# A nanobody against a Hafnia DUF6973 protein, swap by swap

The surface this nanobody covers is mostly helical. One stretch presents lysine, glutamine, isoleucine and phenylalanine before turning into a loop, and a second adds histidine, alanine and glutamate. Both belong to a DUF6973 domain-containing protein from Hafnia.

Target sequence: MGLLQQFDMLSESEKLFVASNPYSAPVIRFSADEATQKTIQIFGHNGHNDMSDAFRHCYFAALLSRDLGYYDALDYLNAHERFPNNPREEKRMDMANNYVGADIGQTQRPNHELAELCLKAAQGGRLVHF

Starting nanobody: QVQLVESGGGLVQAGGSLRLSCGASGTLISKNNMGWYRQASGKQRELVASILVGGSTYYADSVKGRFTISRDNAKNTVYLQMNSLKPEDTAVYYCKANNVLSKNDEAYWGQGTQVTVSS

Backbone model:
Amino acid sequence: MGLLQQFDMLSESEKLFVASNPYSAPVIRFSADEATQKTIQIFGHNGHNDMSDAFRHCYFAALLSRDLGYYDALDYLNAHERFPNNPREEKRMDMANNYVGADIGQTQRPNHELAELCLKAAQGGRLVHF
Amino acid sequence: QVQLVESGGGLVQAGGSLRLSCGASGTLISKNNMGWYRQASGKQRELVASILVGGSTYYADSVKGRFTISRDNAKNTVYLQMNSLKPEDTAVYYCKANNVLSKNDEAYWGQGTQVTVSS
């Protein structure tokens, strides 16, 4: 699922974040696309609740944390996870992986190094998936 | 510089087996999507099997159930176990590495190893 194809596709919480942080929208859009593309490249699919999903959340959060700053990234990621009908267990899992990614993003490394760190986190059991 | 060296090819009777090896240097196979391709005389090179960094595998329909790709990260080597070989499997087999964890999307090829399956 593309995260920010159009403003109308955002949840109300996401709309509030973007309205308050208008320069963040292109960063969020590019980071979501990059995270999805890298996930497919590494795993061959863009899954739901599996290791590929855990990697994608980690890497997306890492890109946002690097480019928007740790707290703004977490604010957006919290808003993103509040979409309607998001099961509580999936939200908790996704936010756990988002926190790992946000920490990784603070290393201020290029995309491919952030991706490698997130992959190592997934392979080393630091990420949550079903 | 990255080098991929294939070995294990040869002449084998139909129904037989071979194991191809691809030893890598200058890159870690754990950072690359690895693939085996083949090119029969007069035909285009085709993907036979691949193993992605994340562990997913792919097989061409013509080899499913007969060929198995695997890797040994400690030896930095990828294998293609080829069972129930047919004359149609006769080709030069190439190893390919695509480094998906680098700044540039880089691909490297081996020199190839001949597999000949006699009827």

Numbering is sequential along each chain, with no antibody scheme. All structures and effects here come from computer predictions, and none has been measured.

At the start, the binder's CDR1 and CDR2 loops meet target Gln41 to Phe43, and Lys31 in CDR1 forms a salt bridge with target Glu116. CDR3 lies across both stretches. Every swap is in the binder, and each variant is built on and compared with the best design so far, the incumbent.

1. The predicted effect of p.Leu52Trp + p.Ser56Leu on binding is strongly unfavorable. In CDR2, Leu52 grazes target Gln41 to Gly44, and Ser56 hydrogen-bonds to the Phe43 backbone. Both replacements are bulkier, and leucine has no hydroxyl. The variant cannot be placed reliably, so the cause stays open.

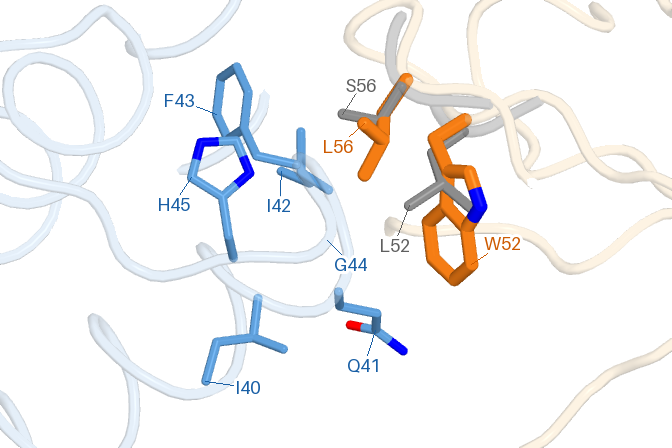
Binder p.Leu52Trp + p.Ser56Leu overlaid on the incumbent's pose near target Ile40 to His45, with old side chains gray, new ones orange and target residues blue. These views use one predicted model apiece and draw its polar contacts as dashes; only those that persist from model to model count as bonds in the text.

2. With p.Val100Tyr + p.Ser102Gln, modelled binding is far weaker than the incumbent's. In CDR3, Val100 rests against target Gln41 and bonds through its backbone to Lys38, while Ser102 skims His112. No dependable pose emerges, perhaps because the larger side chains crowd the loop.

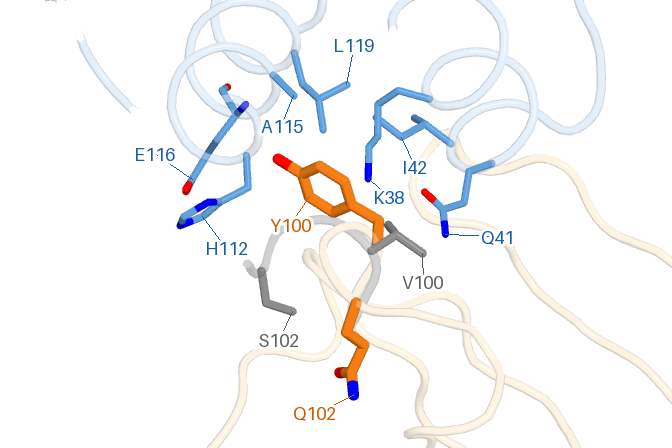
Binder p.Val100Tyr + p.Ser102Gln overlaid on the incumbent's pose near target Lys38, Gln41 and His112.

3. Predicted target engagement falls sharply with p.Lys103Thr + p.Asp105Gln. Binder Lys103 leans on target His112, and Asp105 brushes Gln41. The swaps shorten the lysine and remove both CDR3 charges, leaving a complex too uncertain to interpret.

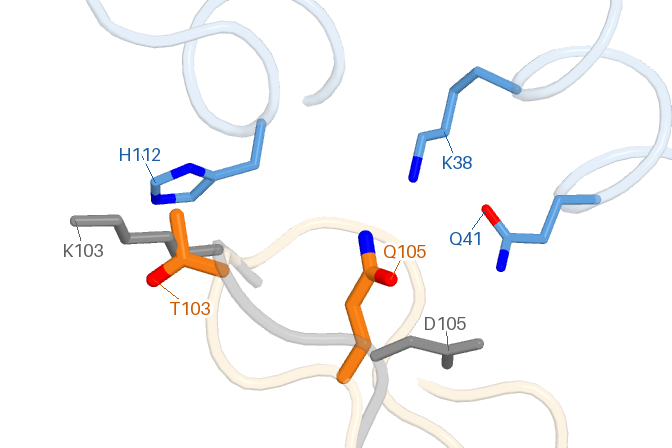
Binder p.Lys103Thr + p.Asp105Gln overlaid on the incumbent's pose near target Lys38, Gln41 and His112.

4. Carrying p.Asn33Tyr + p.Ser56Gln, the binder is expected to underperform the incumbent badly. Its Asn33 and Ser56 hydrogen-bond to the target backbone at Gln41 and Phe43. Such bonds depend on precise reach, which longer side chains may overshoot, though there is no trustworthy pose to check.

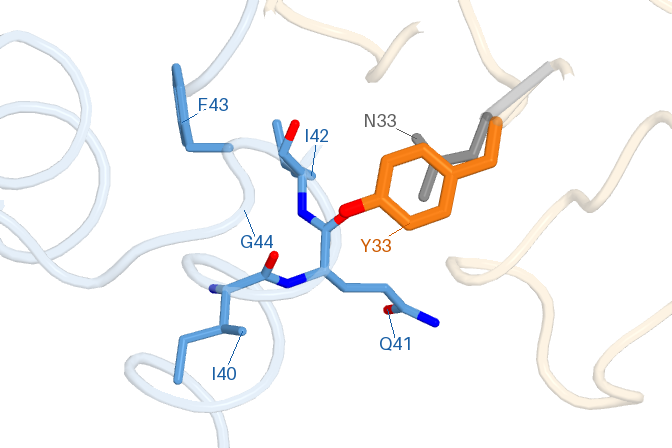
Binder p.Asn33Tyr overlaid on the incumbent's pose beside target Ile40 to Gly44.

5. For p.Gly54Ala + p.Ser56Ala, the computed effect is favorable, and this becomes the incumbent. Binder Ala54 keeps glycine's backbone bond to target Ile42 and adds a methyl against Ile42 and Phe43. Ala56 gives up serine's bond and only grazes Phe43. The new hydrophobic contact plausibly outweighs that loss, though neither swap is tested alone.

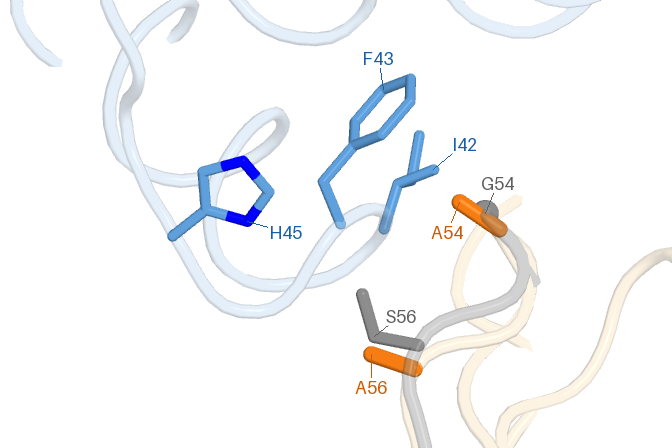
Binder p.Gly54Ala + p.Ser56Ala beside target Ile42, Phe43 and His45.

6. In the p.Leu52Ile + p.Val100Leu variant, predicted binding is much weaker. Binder Leu52 skirts target Ile40 to Gly44, and Val100 meets Lys38 and Gln41. Both swaps stay hydrophobic but move a branch point. The pose becomes unreliable, hinting that shape matters at one site or both.

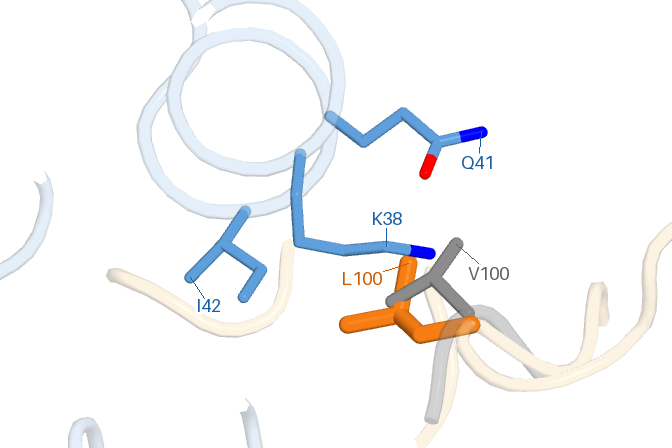
Binder p.Val100Leu overlaid on the incumbent's pose near target Lys38, Gln41 and Ile42.

7. Modelled engagement drops with p.Val100Met + p.Ser102Thr. Flexible Met100 preserves valine's contacts with target Lys38 and Gln41, and Thr102 skims His112 as serine does. However, binder Lys103 loses its contact with His112, so the cost may come from a shift further along CDR3.

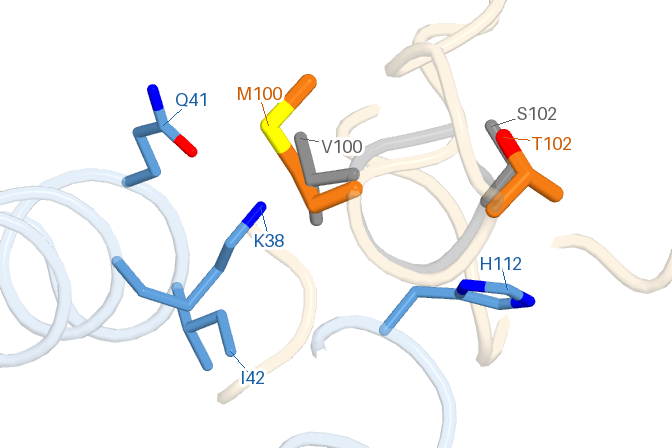
Binder p.Val100Met + p.Ser102Thr near target Lys38, Gln41 and His112.

8. Given p.Asn33Gln + p.Leu101Trp, the binder falls far behind in the prediction. Its Asn33 bonds to the target's Gln41 backbone, and Leu101 nestles against Ala115 and Glu116. A longer amide or a large ring could upset those fits, but no credible pose shows which.

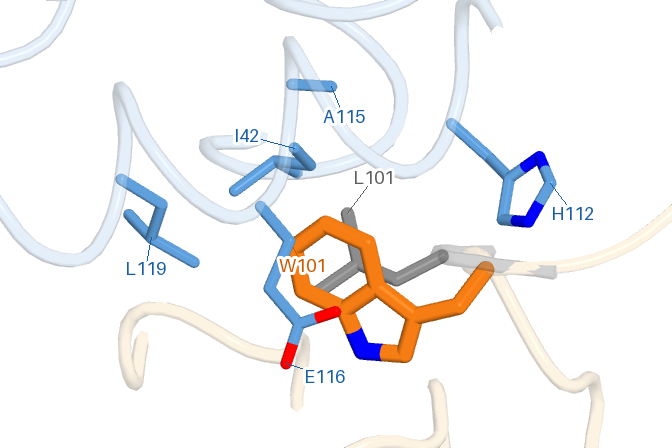
Binder p.Leu101Trp near target His112, Ala115, Glu116 and Leu119.

9. The predicted effect of p.Asn99Asp + p.Ala107Thr is favorable, and both swaps carry forward. Neither CDR3 position touches the target consistently, before or after, so their contacts do not explain the gain. An influence on loop shape is one possibility.

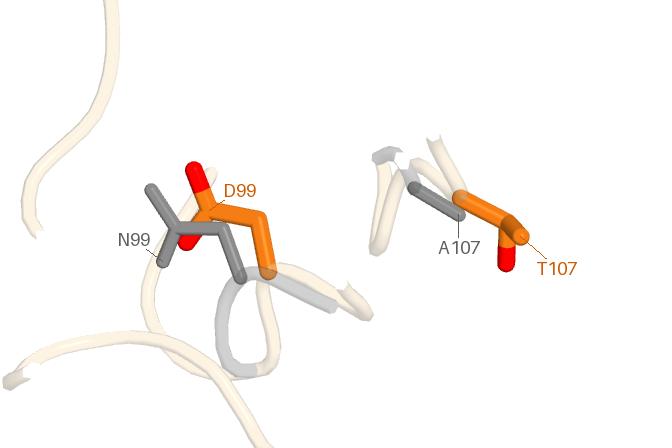
Binder p.Asn99Asp + p.Ala107Thr, with no target residue close enough to draw.

10. With p.Ser102Asp + p.Asp105Thr, computed binding is weaker. Position 102 still just brushes target His112. In the incumbent, binder Asp105 now hydrogen-bonds to target Gln41, and threonine loses that contact, a likely contributor to the decline.

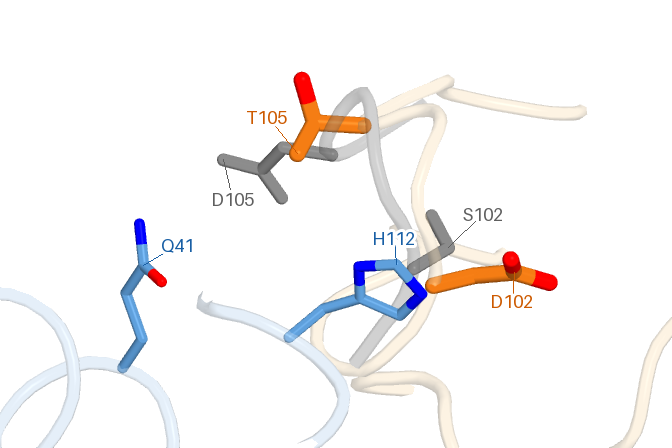
Binder p.Ser102Asp + p.Asp105Thr near target Gln41 and His112.

11. Predicted engagement is greatly reduced by p.Ala54Ser + p.Asp105Arg, and the nanobody docks differently. Polar Ser54 retains none of alanine's contacts with target Ile42 and Phe43. Arg105, opposite in charge to aspartate, leaves Gln41 to lie against Tyr71 and form a salt bridge with Asp75. These new contacts evidently do not compensate.

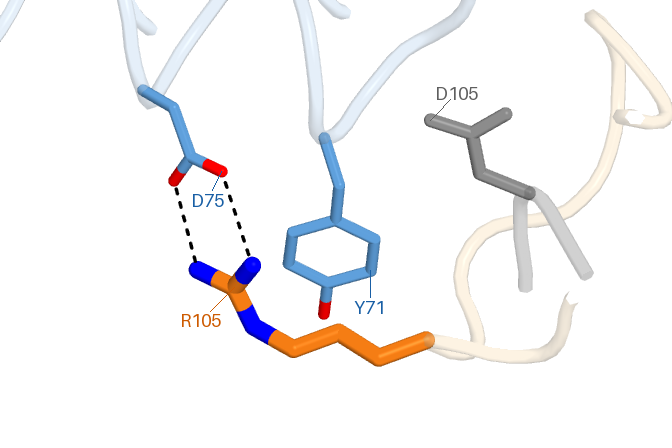
Binder p.Asp105Arg near target Tyr71 and Asp75, with the earlier binder overlaid on the new pose.

12. Bearing p.Leu101Ile + p.Asp105Asn, the binder is predicted to do far worse. The swaps reshape the side chain against target Ala115 and neutralize the one bonded to Gln41. Conservative as both look, they leave no reliable placement.

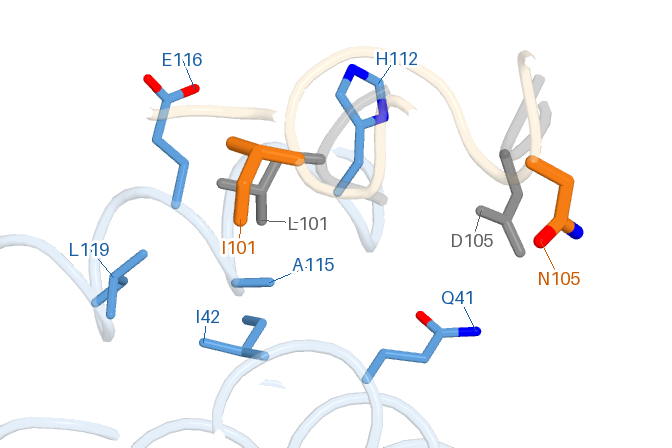
Binder p.Leu101Ile + p.Asp105Asn overlaid on the incumbent's pose near target Gln41, Ala115 and Glu116.

13. For p.Leu52Tyr + p.Ser102Asn, the modelled effect is about neutral, and the incumbent stays. Binder Tyr52 turns leucine's glancing touch into fuller contact with target Phe43 and Gly44, while Asn102 still skims His112. An aromatic ring can apparently fit at 52, though the pair brings no net gain.

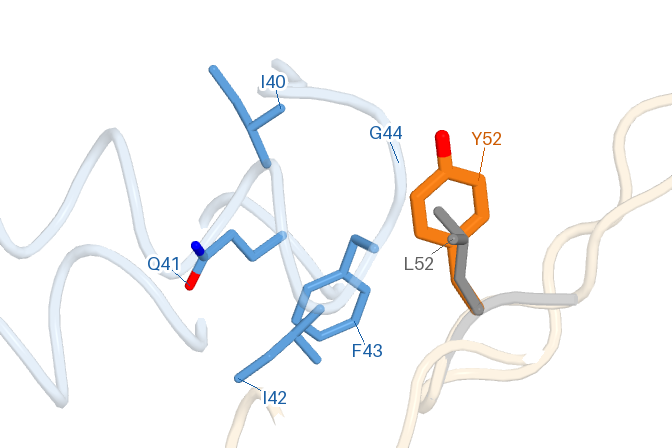
Binder p.Leu52Tyr beside target Ile40 to Gly44.

14. In the p.Val100Leu + p.Ser102His variant, expected binding is far weaker. Larger side chains replace the valine at target Lys38 and Gln41 and the serine near His112, and the pose is undetermined. Both variants with Leu100 behave this way, which casts suspicion on it, although each has another swap.

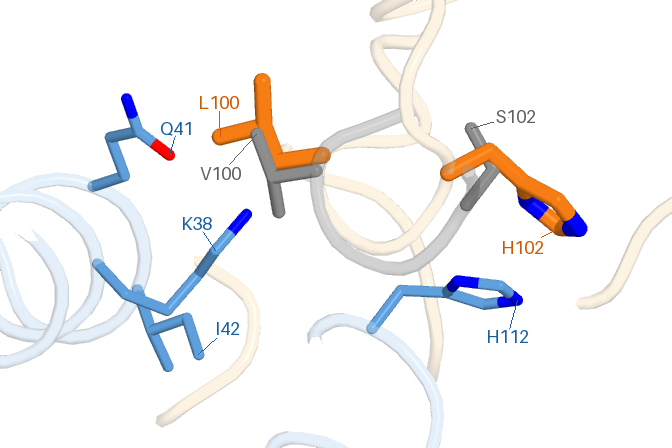
Binder p.Val100Leu + p.Ser102His overlaid on the incumbent's pose near target Lys38, Gln41 and His112.

15. Computed engagement declines with p.Asn33Ser + p.Lys103Ser. Binder Ser33 loses asparagine's bond to the target's Gln41 backbone, probably for lack of reach. Ser103 trades lysine's packing against His112 for a backbone hydrogen bond to it. Binder Asp105 also lets go of Gln41, leaving that residue more loosely held.

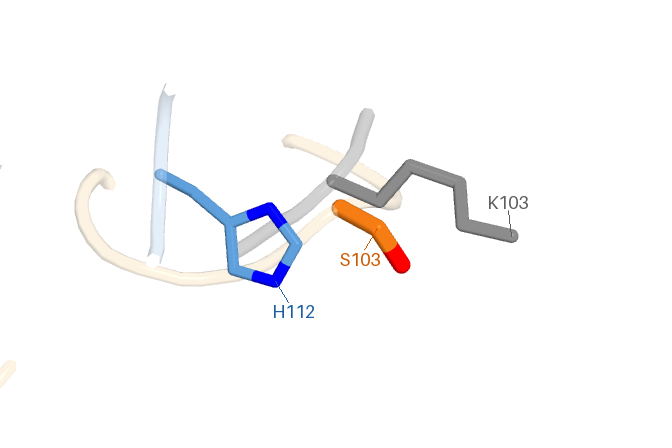
Binder p.Lys103Ser beside target His112.

16. With p.Lys31Arg + p.Asn98Gln, the binder is predicted to outperform the incumbent and replaces it. Arg31 keeps the salt bridge to target Glu116, using a guanidinium group well suited to carboxylates. Gln98 just reaches target Gln41, where asparagine has no lasting contact. Binder Asp105 also gains a salt bridge with Lys38, which may help, though neither swap can be credited alone.

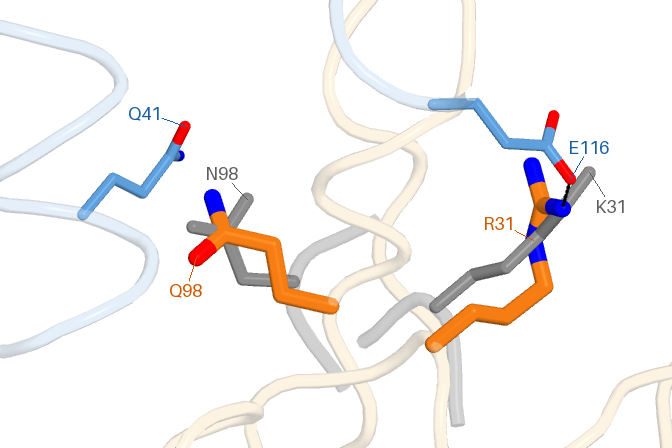
Binder p.Lys31Arg + p.Asn98Gln near target Gln41 and Glu116.

17. The predicted effect of p.Ala54Ile + p.Ser102Asn is strongly unfavorable. Binder Ile54 still contacts target Ile42 and Phe43 but loses the backbone bond, while Asn102 merely brushes His112. Binder Leu52 gains contact with Phe43, yet Tyr58 loses its bond to the Gly44 backbone and Leu101 leaves Ala115. Since Asn102 is tolerated in variant 13, isoleucine's bulk is the likelier cause.

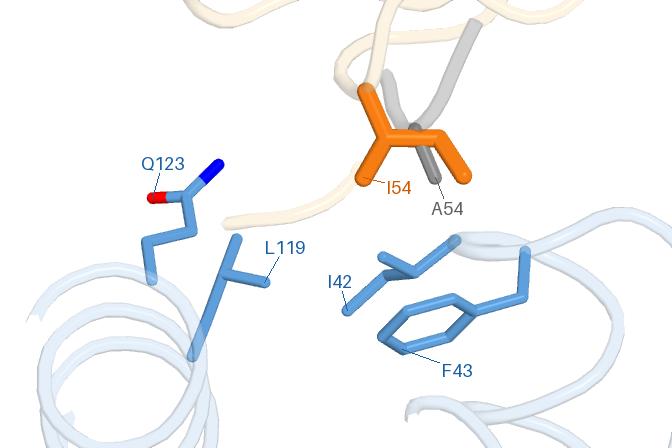
Binder p.Ala54Ile near target Ile42, Phe43, Leu119 and Gln123.

The best design overall is variant 16, which combines p.Lys31Arg + p.Gly54Ala + p.Ser56Ala + p.Asn98Gln + p.Asn99Asp + p.Ala107Thr. Its interface is modelled with confidence, and its predicted binding is far better than the starting nanobody's.

Final nanobody: QVQLVESGGGLVQAGGSLRLSCGASGTLISRNNMGWYRQASGKQRELVASILVAGATYYADSVKGRFTISRDNAKNTVYLQMNSLKPEDTAVYYCKAQDVLSKNDETYWGQGTQVTVSS

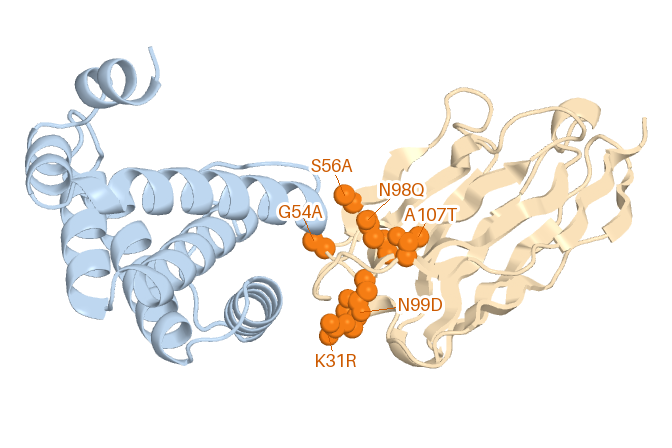
The whole final complex, with the target pale blue, the binder pale orange and side chains that differ from the start as orange spheres.

So what does this target want? Along target Gln41 to Gly44, the predictions favor backbone hydrogen bonds with compact hydrophobic contacts alongside. Binder Asn33 and Tyr58 bond to the backbone at Gln41 and Gly44, Val53 rests on Ile42, and a small Ala54 covers Ile42 and Phe43 while keeping its own backbone bond.

In CDR3, they favor Val100 at target Lys38 and Gln41, Leu101 against Ala115, Glu116 and Leu119, and the long Lys103 beside His112. Charges are complementary, with positive Arg31 facing target Glu116 and negative Asp105 engaging Lys38 and Gln41.

Because the swaps come in pairs, the warnings are tentative. The predictions disfavor a bulky or polar side chain at binder position 54, a longer one at 100, loss of the acid at 105, and the replacements tried for Asn33, Leu101 and Lys103, even those that look conservative.